# Mutating a nanobody against a bacterial V-type ATPase F subunit

A surface that mixes charged and greasy side chains poses a chemical problem: a binder must cover the nonpolar parts without stranding charges or backbone groups away from water. The site considered here, on the F subunit of a bacterial vacuolar H+-transporting two-sector ATPase, spreads such a mixture across helices, strands and loops.

Target sequence: MDFYVIGDEHMVLGFGLVGIPGTIVSSGDQMLDEIKSVIEKNVKIIMVNERIADSVRDKIETMILKMDFPLVIEIPDRNGPLPDRKSLRELLKSSIGFSL

Starting nanobody: QVQLQESGGGLVMTGGSLRLSCAVSGRTISRLAIAWFRQAPGKEREFVSGMSWSGGTTYSADSVKDRFTISRDKTKNTVYLQMNSLKPEDTAVYYCAARFINFVGNYPPPSKYKYWGQGTQVTVSS

The predicted pose of the binder on its target:
């Protein structure tokens, strides 16, 4: 399992359409708990909703500081700069240099 | 702890070139989101150019995108900023900055970066 999504319903369902598993959360504390669970699944990349992660970003960083994996990536939902979203795969490739 | 050290600044004539280096210790640059910022006297720190974790995707401010190129050398754990066709308005202290958690889309503002270098002065004269 290479990818996991933790975010709001829109984000989780959107990535679900391309076969990426995820968990819907509504708070930073829920996100932290889910990251702890997902780390045990040996995934390589956790994609988190930027808005929800904002309040707990330092705690996420502390959690993964000494780990080679997972890598954590913030994905904006509705309030940040918005690139053209026609393809989530192309966005990830262009932004962080990897393909789904 | 991650540490960043800039070098390569100096005095250069309009139209000249400089290459800035940002040497990183404490973590591989493949696991950091790294960007260059600059601050002219009396101005706020502004984004110049940034690079994805993989090094394959780069972003630059519109004012420099045809003149400045960000690159890296993984074996030296160093990020570079090649600055060509320099203008007096490029005069500033240039900083490299890093954060652990990457992002998708546009680069975040300076307040979202945790680790900063000491800066290197670039002065462009006529």
């Amino acid at each position: 399992m290479d990818f996991y999504v933790i975010g709001d319903e829109h984000m989780v369902l959107g990535f679900g359409l391309v076969g990426i598993p995820g968990t819907i959360v509504s708070s930073g504390d829920q996100m932290l708990d889910e990251i702890k669970s997902v780390i045990e699944k040996n995934v390589k990349i956790i994609m988190v909703n930027e808005r929800i992660a904002d309040s707990v970003r330092d705690k996420i960083e502390t959690m993964i500081l000494k780990m080679d994996f997972p890598l954590v990536i913030e994905i904006p939902d509705r309030n940040g700069p918005l690139p053209d979203r026609k393809s989530l795969r192309e966005l990830l490739k262009s932004s962080i240099g990897f393909s789904l | 702890q991650v540490q960043l050290q800039e070098s390569g600044g100096g005095l250069v004539m309009t139209g000249g070139s400089l290459r800035l280096s940002c040497a990183v210790s404490g973590r591989t640059i493949s696991r950091l989101a790294i960007a260059w910022f600059r601050q002219a006297p009396g101005k706020e720190r502004e984004f110049v150019s940034g690079m994805s974790w993989s090094g394959g995707t780069t972003y630059s401010a519109d004012s420099v995108k045809d003149r400045f190129t960000i690159s890296r050398d993984k074996t030296k754990n160093t990020v570079y900023l090649q600055m060509n066709s320099l203008k007096p308005e490029d005069t500033a202290v240039y900083y490299c900055a890093a954060r652990f958690i990457n992002f998708v889309g546009n680069y975040p503002p300076p307040s979202k970066y945790k680790y900063w270098g000491q800066g290197t002065q670039v002065t462009v004269s006529s």

Every structure and outcome below reflects a computed view of the interface, and none was measured in a laboratory. Residues are numbered sequentially along each chain, without an antibody numbering scheme. All mutations were in the binder's complementarity-determining regions (CDRs). Each variant was made from, and compared with, the current lead, meaning the best design so far. Initially this was the starting nanobody, which could not be placed reliably on the target.

## Phe103Asn

Phe103Asn, in CDR3, had no expected effect on affinity. An aromatic ring became a small polar amide, but the binder's placement stayed uncertain, and the mutation was not kept.

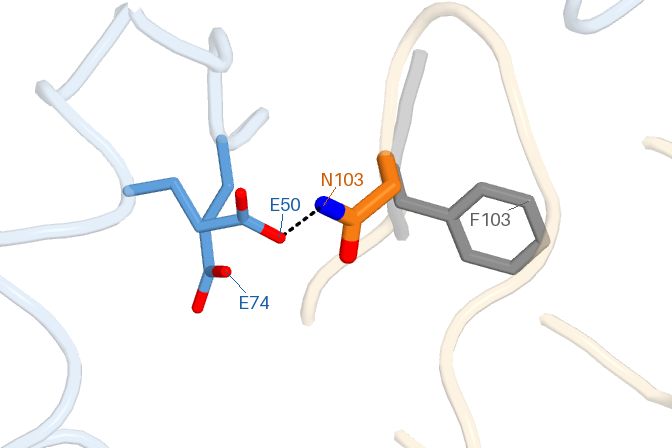
Phe103Asn is shown with the old side chain in gray, the new one in orange, and target Glu50 and Glu74 in blue. Each close-up shows one of several predicted models, with close polar atoms joined by dashes; the description keeps to bonds found in a majority of the models.

## Ser52Arg

Ser52Arg, in CDR2, was predicted to make a looser binder than the current lead. Arginine added length and positive charge, but without a trustworthy pose, no contact could be blamed.

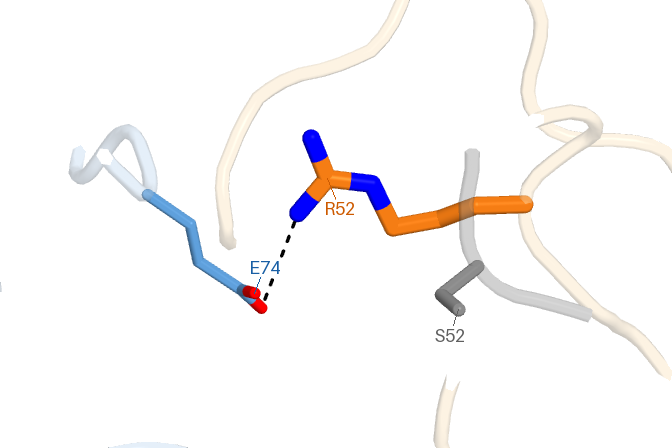
Ser52Arg is shown with target Glu74, the old binder laid onto the new pose.

## Ile101Pro

According to the prediction, the Ile101Pro variant bound worse than the current lead. Proline removes a backbone hydrogen-bond donor and restricts loop shape. Either might have hindered CDR3, though neither design docked convincingly enough to tell.

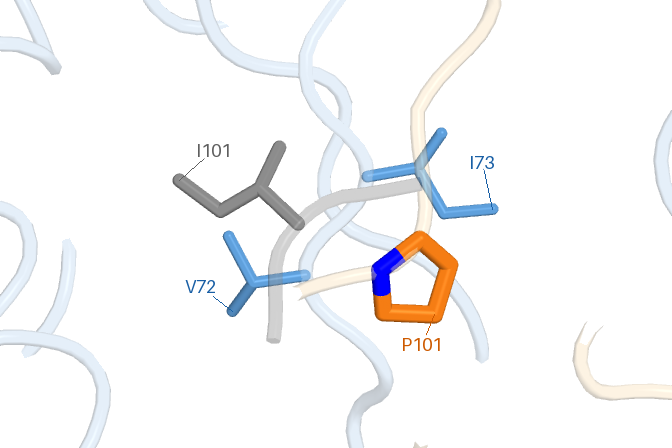
Ile101Pro is shown with target Val72 and Ile73, the old binder laid onto the new pose.

## Ser54Tyr + Ile101Ala

The Ser54Tyr + Ile101Ala variant showed reduced predicted binding. CDR2 gained a ring while CDR3 lost hydrophobic bulk. The pose remained unsettled, and the two effects could not be separated.

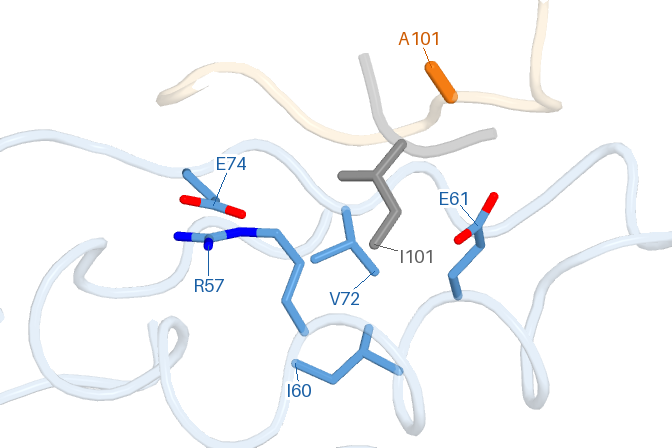
Ile101Ala is shown with target Arg57, Ile60, Glu61, Val72 and Glu74.

## Phe100Lys + Lys114His

Predicted affinity for Phe100Lys + Lys114His was compromised. One CDR3 position gained a positive charge and another largely lost one, with no dependable contacts to explain the result.

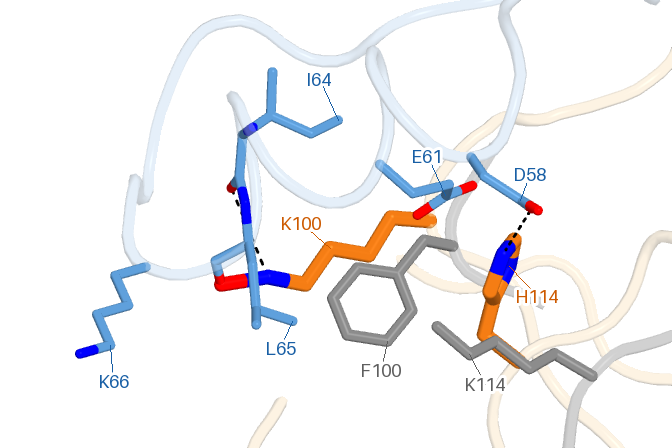
Phe100Lys + Lys114His is shown with target Asp58, Glu61, Ile64, Leu65 and Lys66.

## Asn106Gly

No effect on affinity was expected from Asn106Gly. Glycine should have given CDR3 more freedom, but no clear binding mode emerged. The starting nanobody remained the current lead.

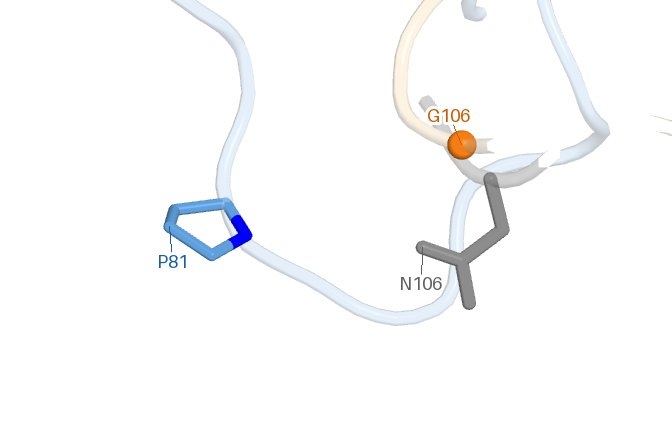
Asn106Gly is shown with target Pro81.

## Phe100Val

Phe100Val, in CDR3, was predicted to make a far tighter binder, and this variant became the current lead. A well-defined pose now appeared. Binder Val100 rested against Glu61 and Ile64 on a target helix, and its backbone hydrogen-bonded to that glutamate.

A compact, nonpolar side chain plausibly let the loop approach the helix closely. Both phenylalanine and the lysine tried earlier may have been too large, although lysine came with a second mutation.

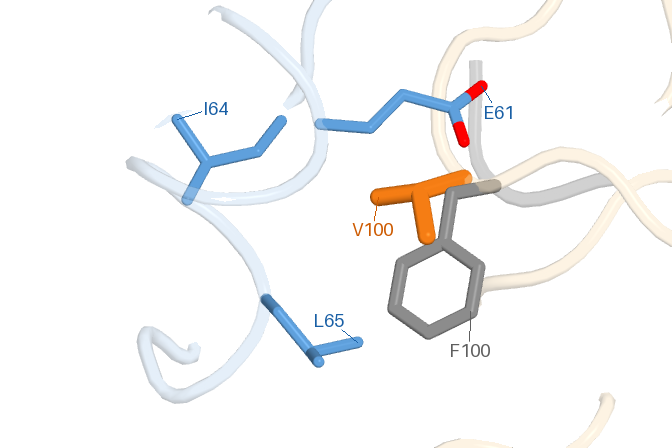
Phe100Val is shown with target Glu61, Ile64 and Leu65.

## Ser54Asn

According to the prediction, the Ser54Asn variant bound about as well as the current lead, and it was not kept. In CDR2, serine had touched target Gly97 and hydrogen-bonded to its backbone. Asparagine kept the touch without the bond, and binder Trp53 lost contact with target Phe98. These interactions apparently mattered little here.

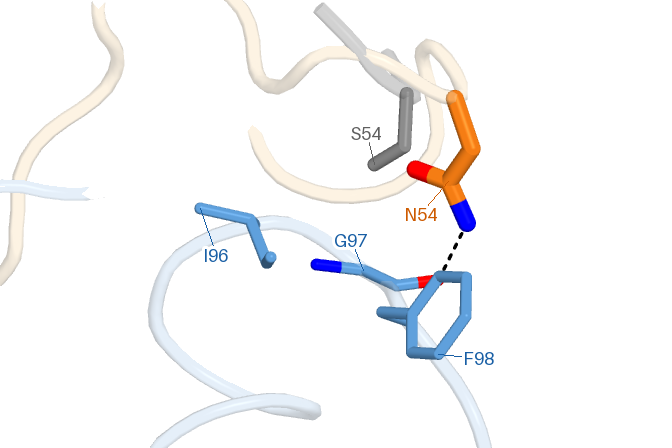
Ser54Asn is shown with target Ile96, Gly97 and Phe98.

## Gly56Arg + Lys112Gly

The Gly56Arg + Lys112Gly variant showed greatly reduced predicted binding. CDR2 position 56, previously without a steady partner, gained a salt bridge to target Asp58. In CDR3, Lys112 had paired with target Asp54, despite lying near the target's positive Arg57, whereas glycine merely grazed target residues Ser94 to Gly97.

The pose shifted: binder Ile101 exchanged target Arg57 for Ile73, and binder Trp53 left target Phe98. Losing the lysine may have removed an anchor, but the new arginine could also have pulled the binder aside.

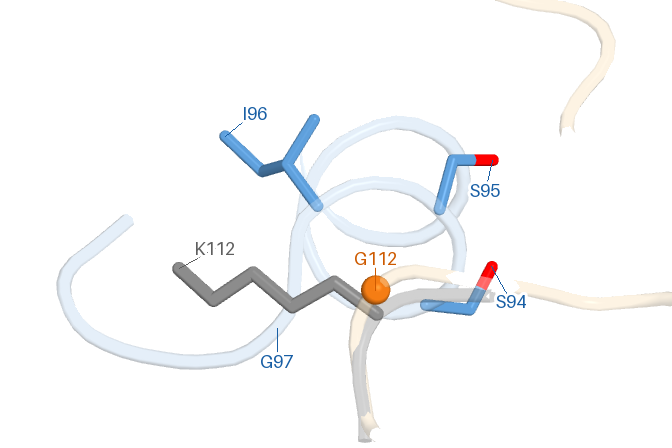
Lys112Gly is shown with target Ser94, Ser95, Ile96 and Gly97, the old binder laid onto the new pose.

## Ser54Asn + Lys114Ala

Predicted affinity for Ser54Asn + Lys114Ala improved, and both mutations entered the current lead. This time binder Asn54 kept serine's packing and hydrogen bond with target Gly97, though binder Trp53 again lost target Phe98. In CDR3, Lys114 had lain against target Asp58 and hydrogen-bonded to target Thr62, while alanine only brushed target Asp58 and Glu61.

Since Ser54Asn alone had been neutral, the gain probably depended on Lys114Ala. The contacts did not explain it, but confining a long, charged side chain may have cost more than it returned.

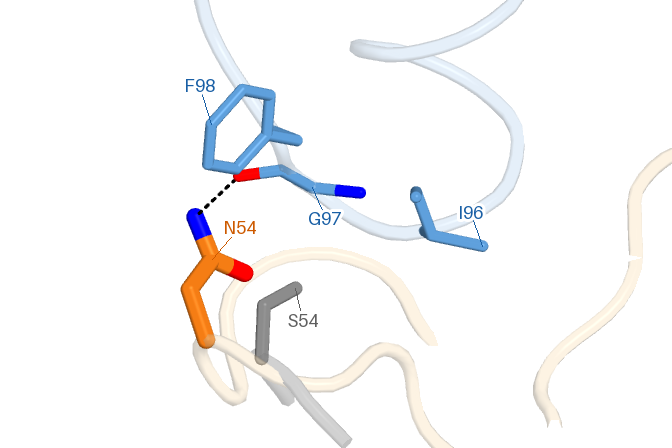
Ser54Asn is shown with target Ile96, Gly97 and Phe98.

## Asn54Ser + Val100Phe

The predicted effect of Asn54Ser + Val100Phe on affinity was strongly detrimental. Restoring these starting residues gave a different pose. Binder position 100 lost target Glu61 and Ile64, its ring settling on target Leu91, while position 54 left target Gly97 and scarcely reached Glu50. Serine had been compatible with the earlier pose, so the bulky phenylalanine was the likelier cause.

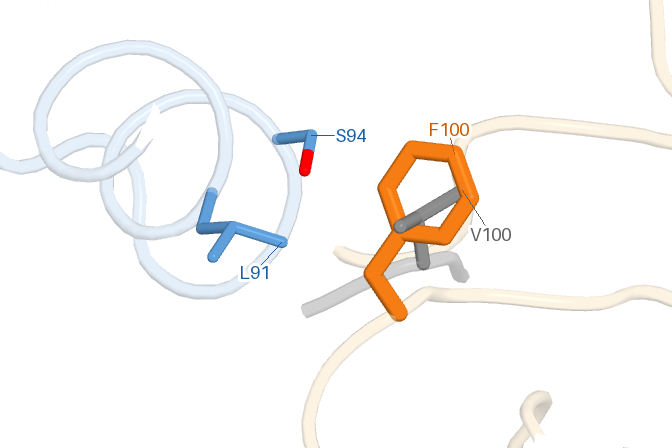
Val100Phe is shown with target Leu91 and Ser94, the old binder laid onto the new pose.

## Arg99Ser + Asn102Leu

Arg99Ser + Asn102Leu, both in CDR3, was predicted to make a tighter binder and became the current lead. Binder Arg99 had formed a salt bridge with target Glu74 but sat near target Arg57, a like charge. Serine instead hydrogen-bonded to target Glu61. Binder Leu102 preserved asparagine's backbone pairing with target Val72 and Glu74, while its packing moved from target Ile96 to the strand residues Leu71 and Ile73.

Elsewhere, binder Arg27 gained a hydrogen bond to the backbone of target Met67, and binder Trp53 and Val100 reached target Phe98 and Leu65, respectively. Binder Ser52 and Asn54 let go of target Ile96 and Gly97. Relieved repulsion and better coverage of the greasy strand were both plausible reasons, but neither mutation was tried alone.

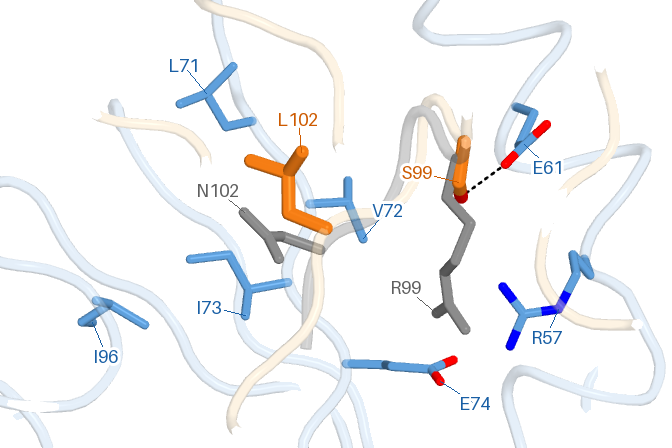
Arg99Ser + Asn102Leu is shown with target Arg57, Glu61, Leu71 to Glu74, and Ile96.

## Arg31Gly + Ile101His

According to the prediction, the Arg31Gly + Ile101His variant bound far worse than the current lead. In CDR1, Arg31 had lain across target Asp68, Phe69 and Leu71, hydrogen-bonding to the aspartate's backbone. In CDR3, Ile101 had nestled between the target's helix (Arg57, Ile60, Glu61) and strand (Val72, Glu74). With both replaced, no reliable pose survived, and either loss could have been responsible.

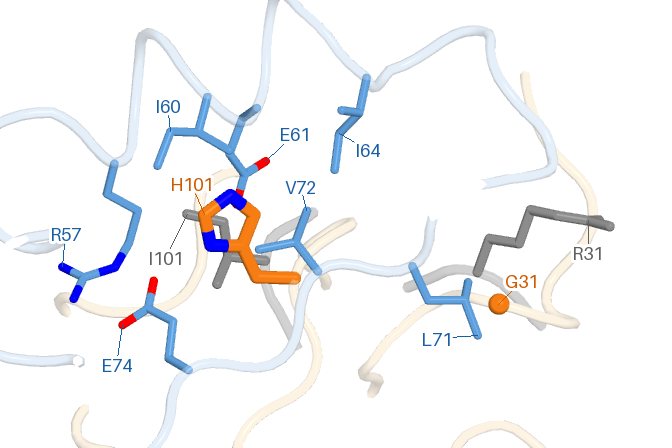
Arg31Gly + Ile101His is shown with target Arg57, Ile60, Glu61, Ile64, Leu71, Val72 and Glu74.

## Arg27Lys + Ile101Glu

The Arg27Lys + Ile101Glu variant showed sharply reduced predicted binding, and its placement became uncertain. In CDR1, Arg27 had hydrogen-bonded to the backbone of target Ile64, Leu65 and Met67, a spread that lysine's smaller head group might struggle to match. Glutamate at binder position 101 would have put negative charge between target Glu61 and Glu74. That repulsion was a reasonable suspect, though it was not isolated.

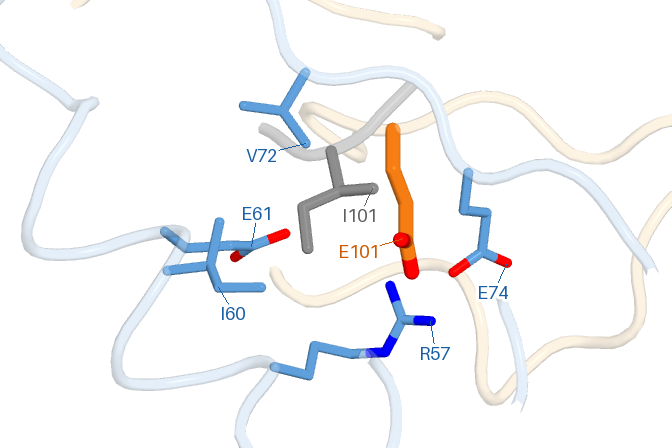
Ile101Glu is shown with target Arg57, Ile60, Glu61, Val72 and Glu74, the variant laid onto the earlier design's pose.

## Ile101His

Predicted affinity for Ile101His alone was severely compromised. Histidine still touched target Arg57, Ile60 and Glu61, and it hydrogen-bonded to target Glu74. However, isoleucine's packing against the strand disappeared, as did the backbone hydrogen bonds from binder positions 100 and 101 to target Glu61.

A flat, polar ring apparently fitted this recess poorly. The result also showed that a large predicted loss did not require Arg31Gly.

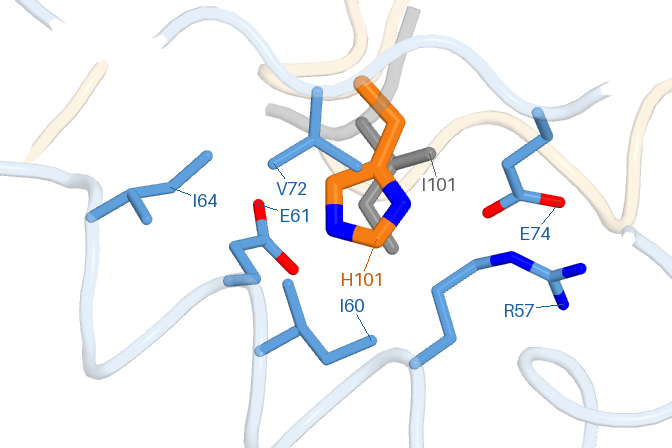
Ile101His is shown with target Arg57, Ile60, Glu61, Ile64, Val72 and Glu74.

## Leu102Val

The predicted effect of Leu102Val on affinity was strongly detrimental. Valine preserved CDR3's backbone pairing with the strand and its contact with target Ile73, but touched target Ile96 in place of Leu71. Binder Arg31 stopped packing against target Asp68, binder Trp53 left target Phe98, and binder Ile101 lost its backbone bond to target Glu61.

Hydrophobicity alone seemed insufficient. Valine is shorter and branches nearer the backbone, so leucine's reach may have helped seat the neighboring residues.

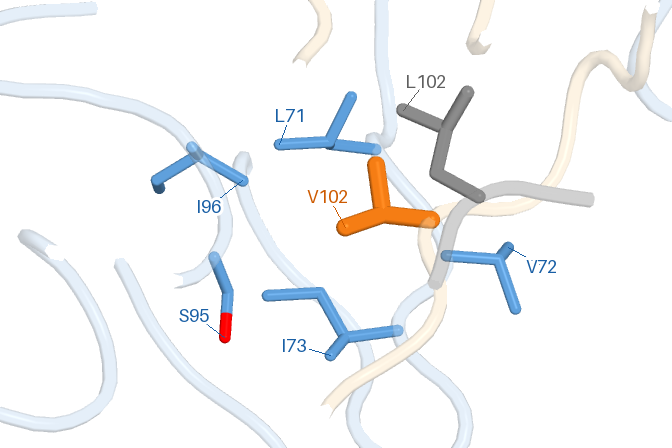
Leu102Val is shown with target Leu71, Val72, Ile73, Ser95 and Ile96.

## Arg31Gly + Leu102Val

Arg31Gly + Leu102Val was predicted to make a far looser binder than the current lead. Glycine gave up CDR1's hold on target Asp68 and Phe69 and only skimmed Leu71. Valine again paired with the strand but missed that leucine. Binder Tyr115 replaced Val100 against target Leu65, and binder Ile101 lost its backbone bond to target Glu61. Because Leu102Val was already very damaging alone, the arginine's contribution remained unresolved.

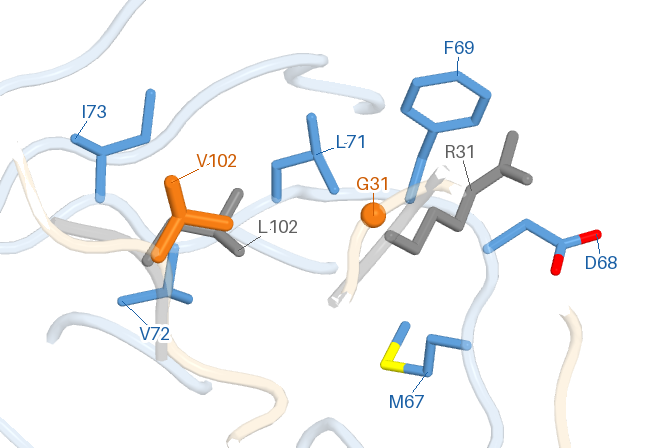
Arg31Gly + Leu102Val is shown with target Met67, Asp68, Phe69, Leu71, Val72 and Ile73.

## Arg27Tyr + Val104Ala

According to the prediction, the Arg27Tyr + Val104Ala variant bound worse than the current lead. In CDR1, tyrosine kept the packing and hydrogen bond with target Leu65 but lost the bonds to target Ile64 and Met67. In CDR3, Val104 had simply rested on target Ser95. Alanine contacted target Ile75 and Leu91, and its backbone hydrogen-bonded to target Glu74 and Ser95.

Meanwhile, binder Arg31 lost target Leu71, and binder Ile101 lost its backbone bond to target Glu61. The local gains apparently failed to offset the losses, though neither mutation could be singled out.

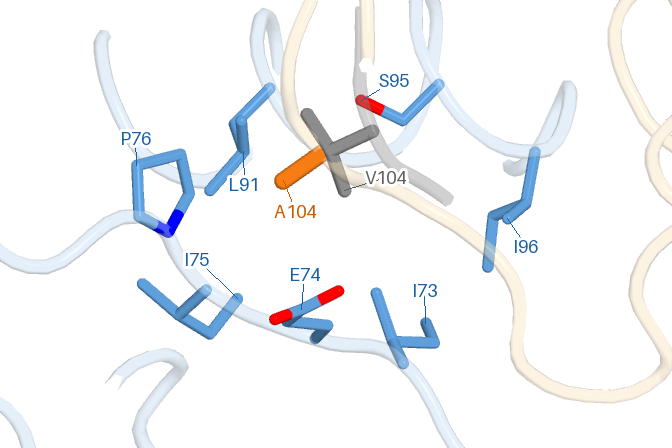
Val104Ala is shown with target Ile73 to Pro76, Leu91, Ser95 and Ile96.

## Ser54Asn + Arg99Ser + Phe100Val + Asn102Leu + Lys114Ala

The best design overall carried these five mutations. It had a confidently modelled interface and was predicted to bind far better than the starting nanobody.

Final sequence: QVQLQESGGGLVMTGGSLRLSCAVSGRTISRLAIAWFRQAPGKEREFVSGMSWNGGTTYSADSVKDRFTISRDKTKNTVYLQMNSLKPEDTAVYYCAASVILFVGNYPPPSKYAYWGQGTQVTVSS

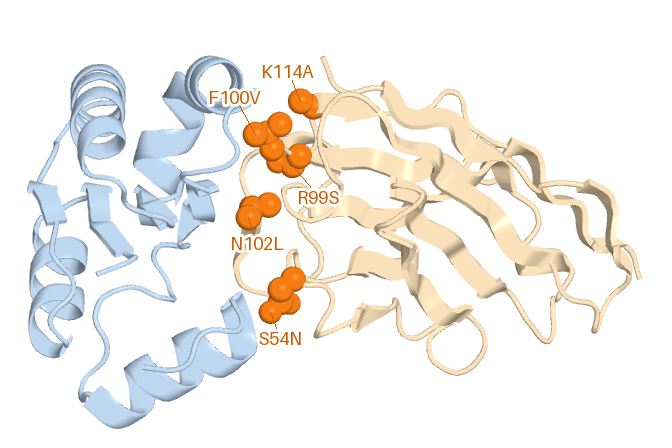
The whole final complex is shown with the target in pale blue, the binder in pale orange, and side chains that differ from the start as orange spheres.

The predictions favored an interface carried by binder positions 100 to 102: compact valine against the target helix, aliphatic isoleucine between helix and strand, and leucine long enough to cover target Leu71 and Ile73. The backbone of this segment supplied hydrogen bonds to target Glu61, Val72 and Glu74.

Support for the surrounding positions was less direct, resting on paired mutations or contacts alone. The favored binder had small residues at 99 and 114, with Lys112 facing the target's acidic Glu50, Asp54 and Glu74. Its Arg27 and Arg31 hydrogen-bonded to target backbone, and its aromatic Trp53 lay against target Leu71 and Phe98.

The predictions argued against a bulky ring at binder position 100, polar residues or proline at 101, and shortening leucine to valine at 102. They also argued against accepting a new salt bridge or hydrogen bond at the expense of this central fit.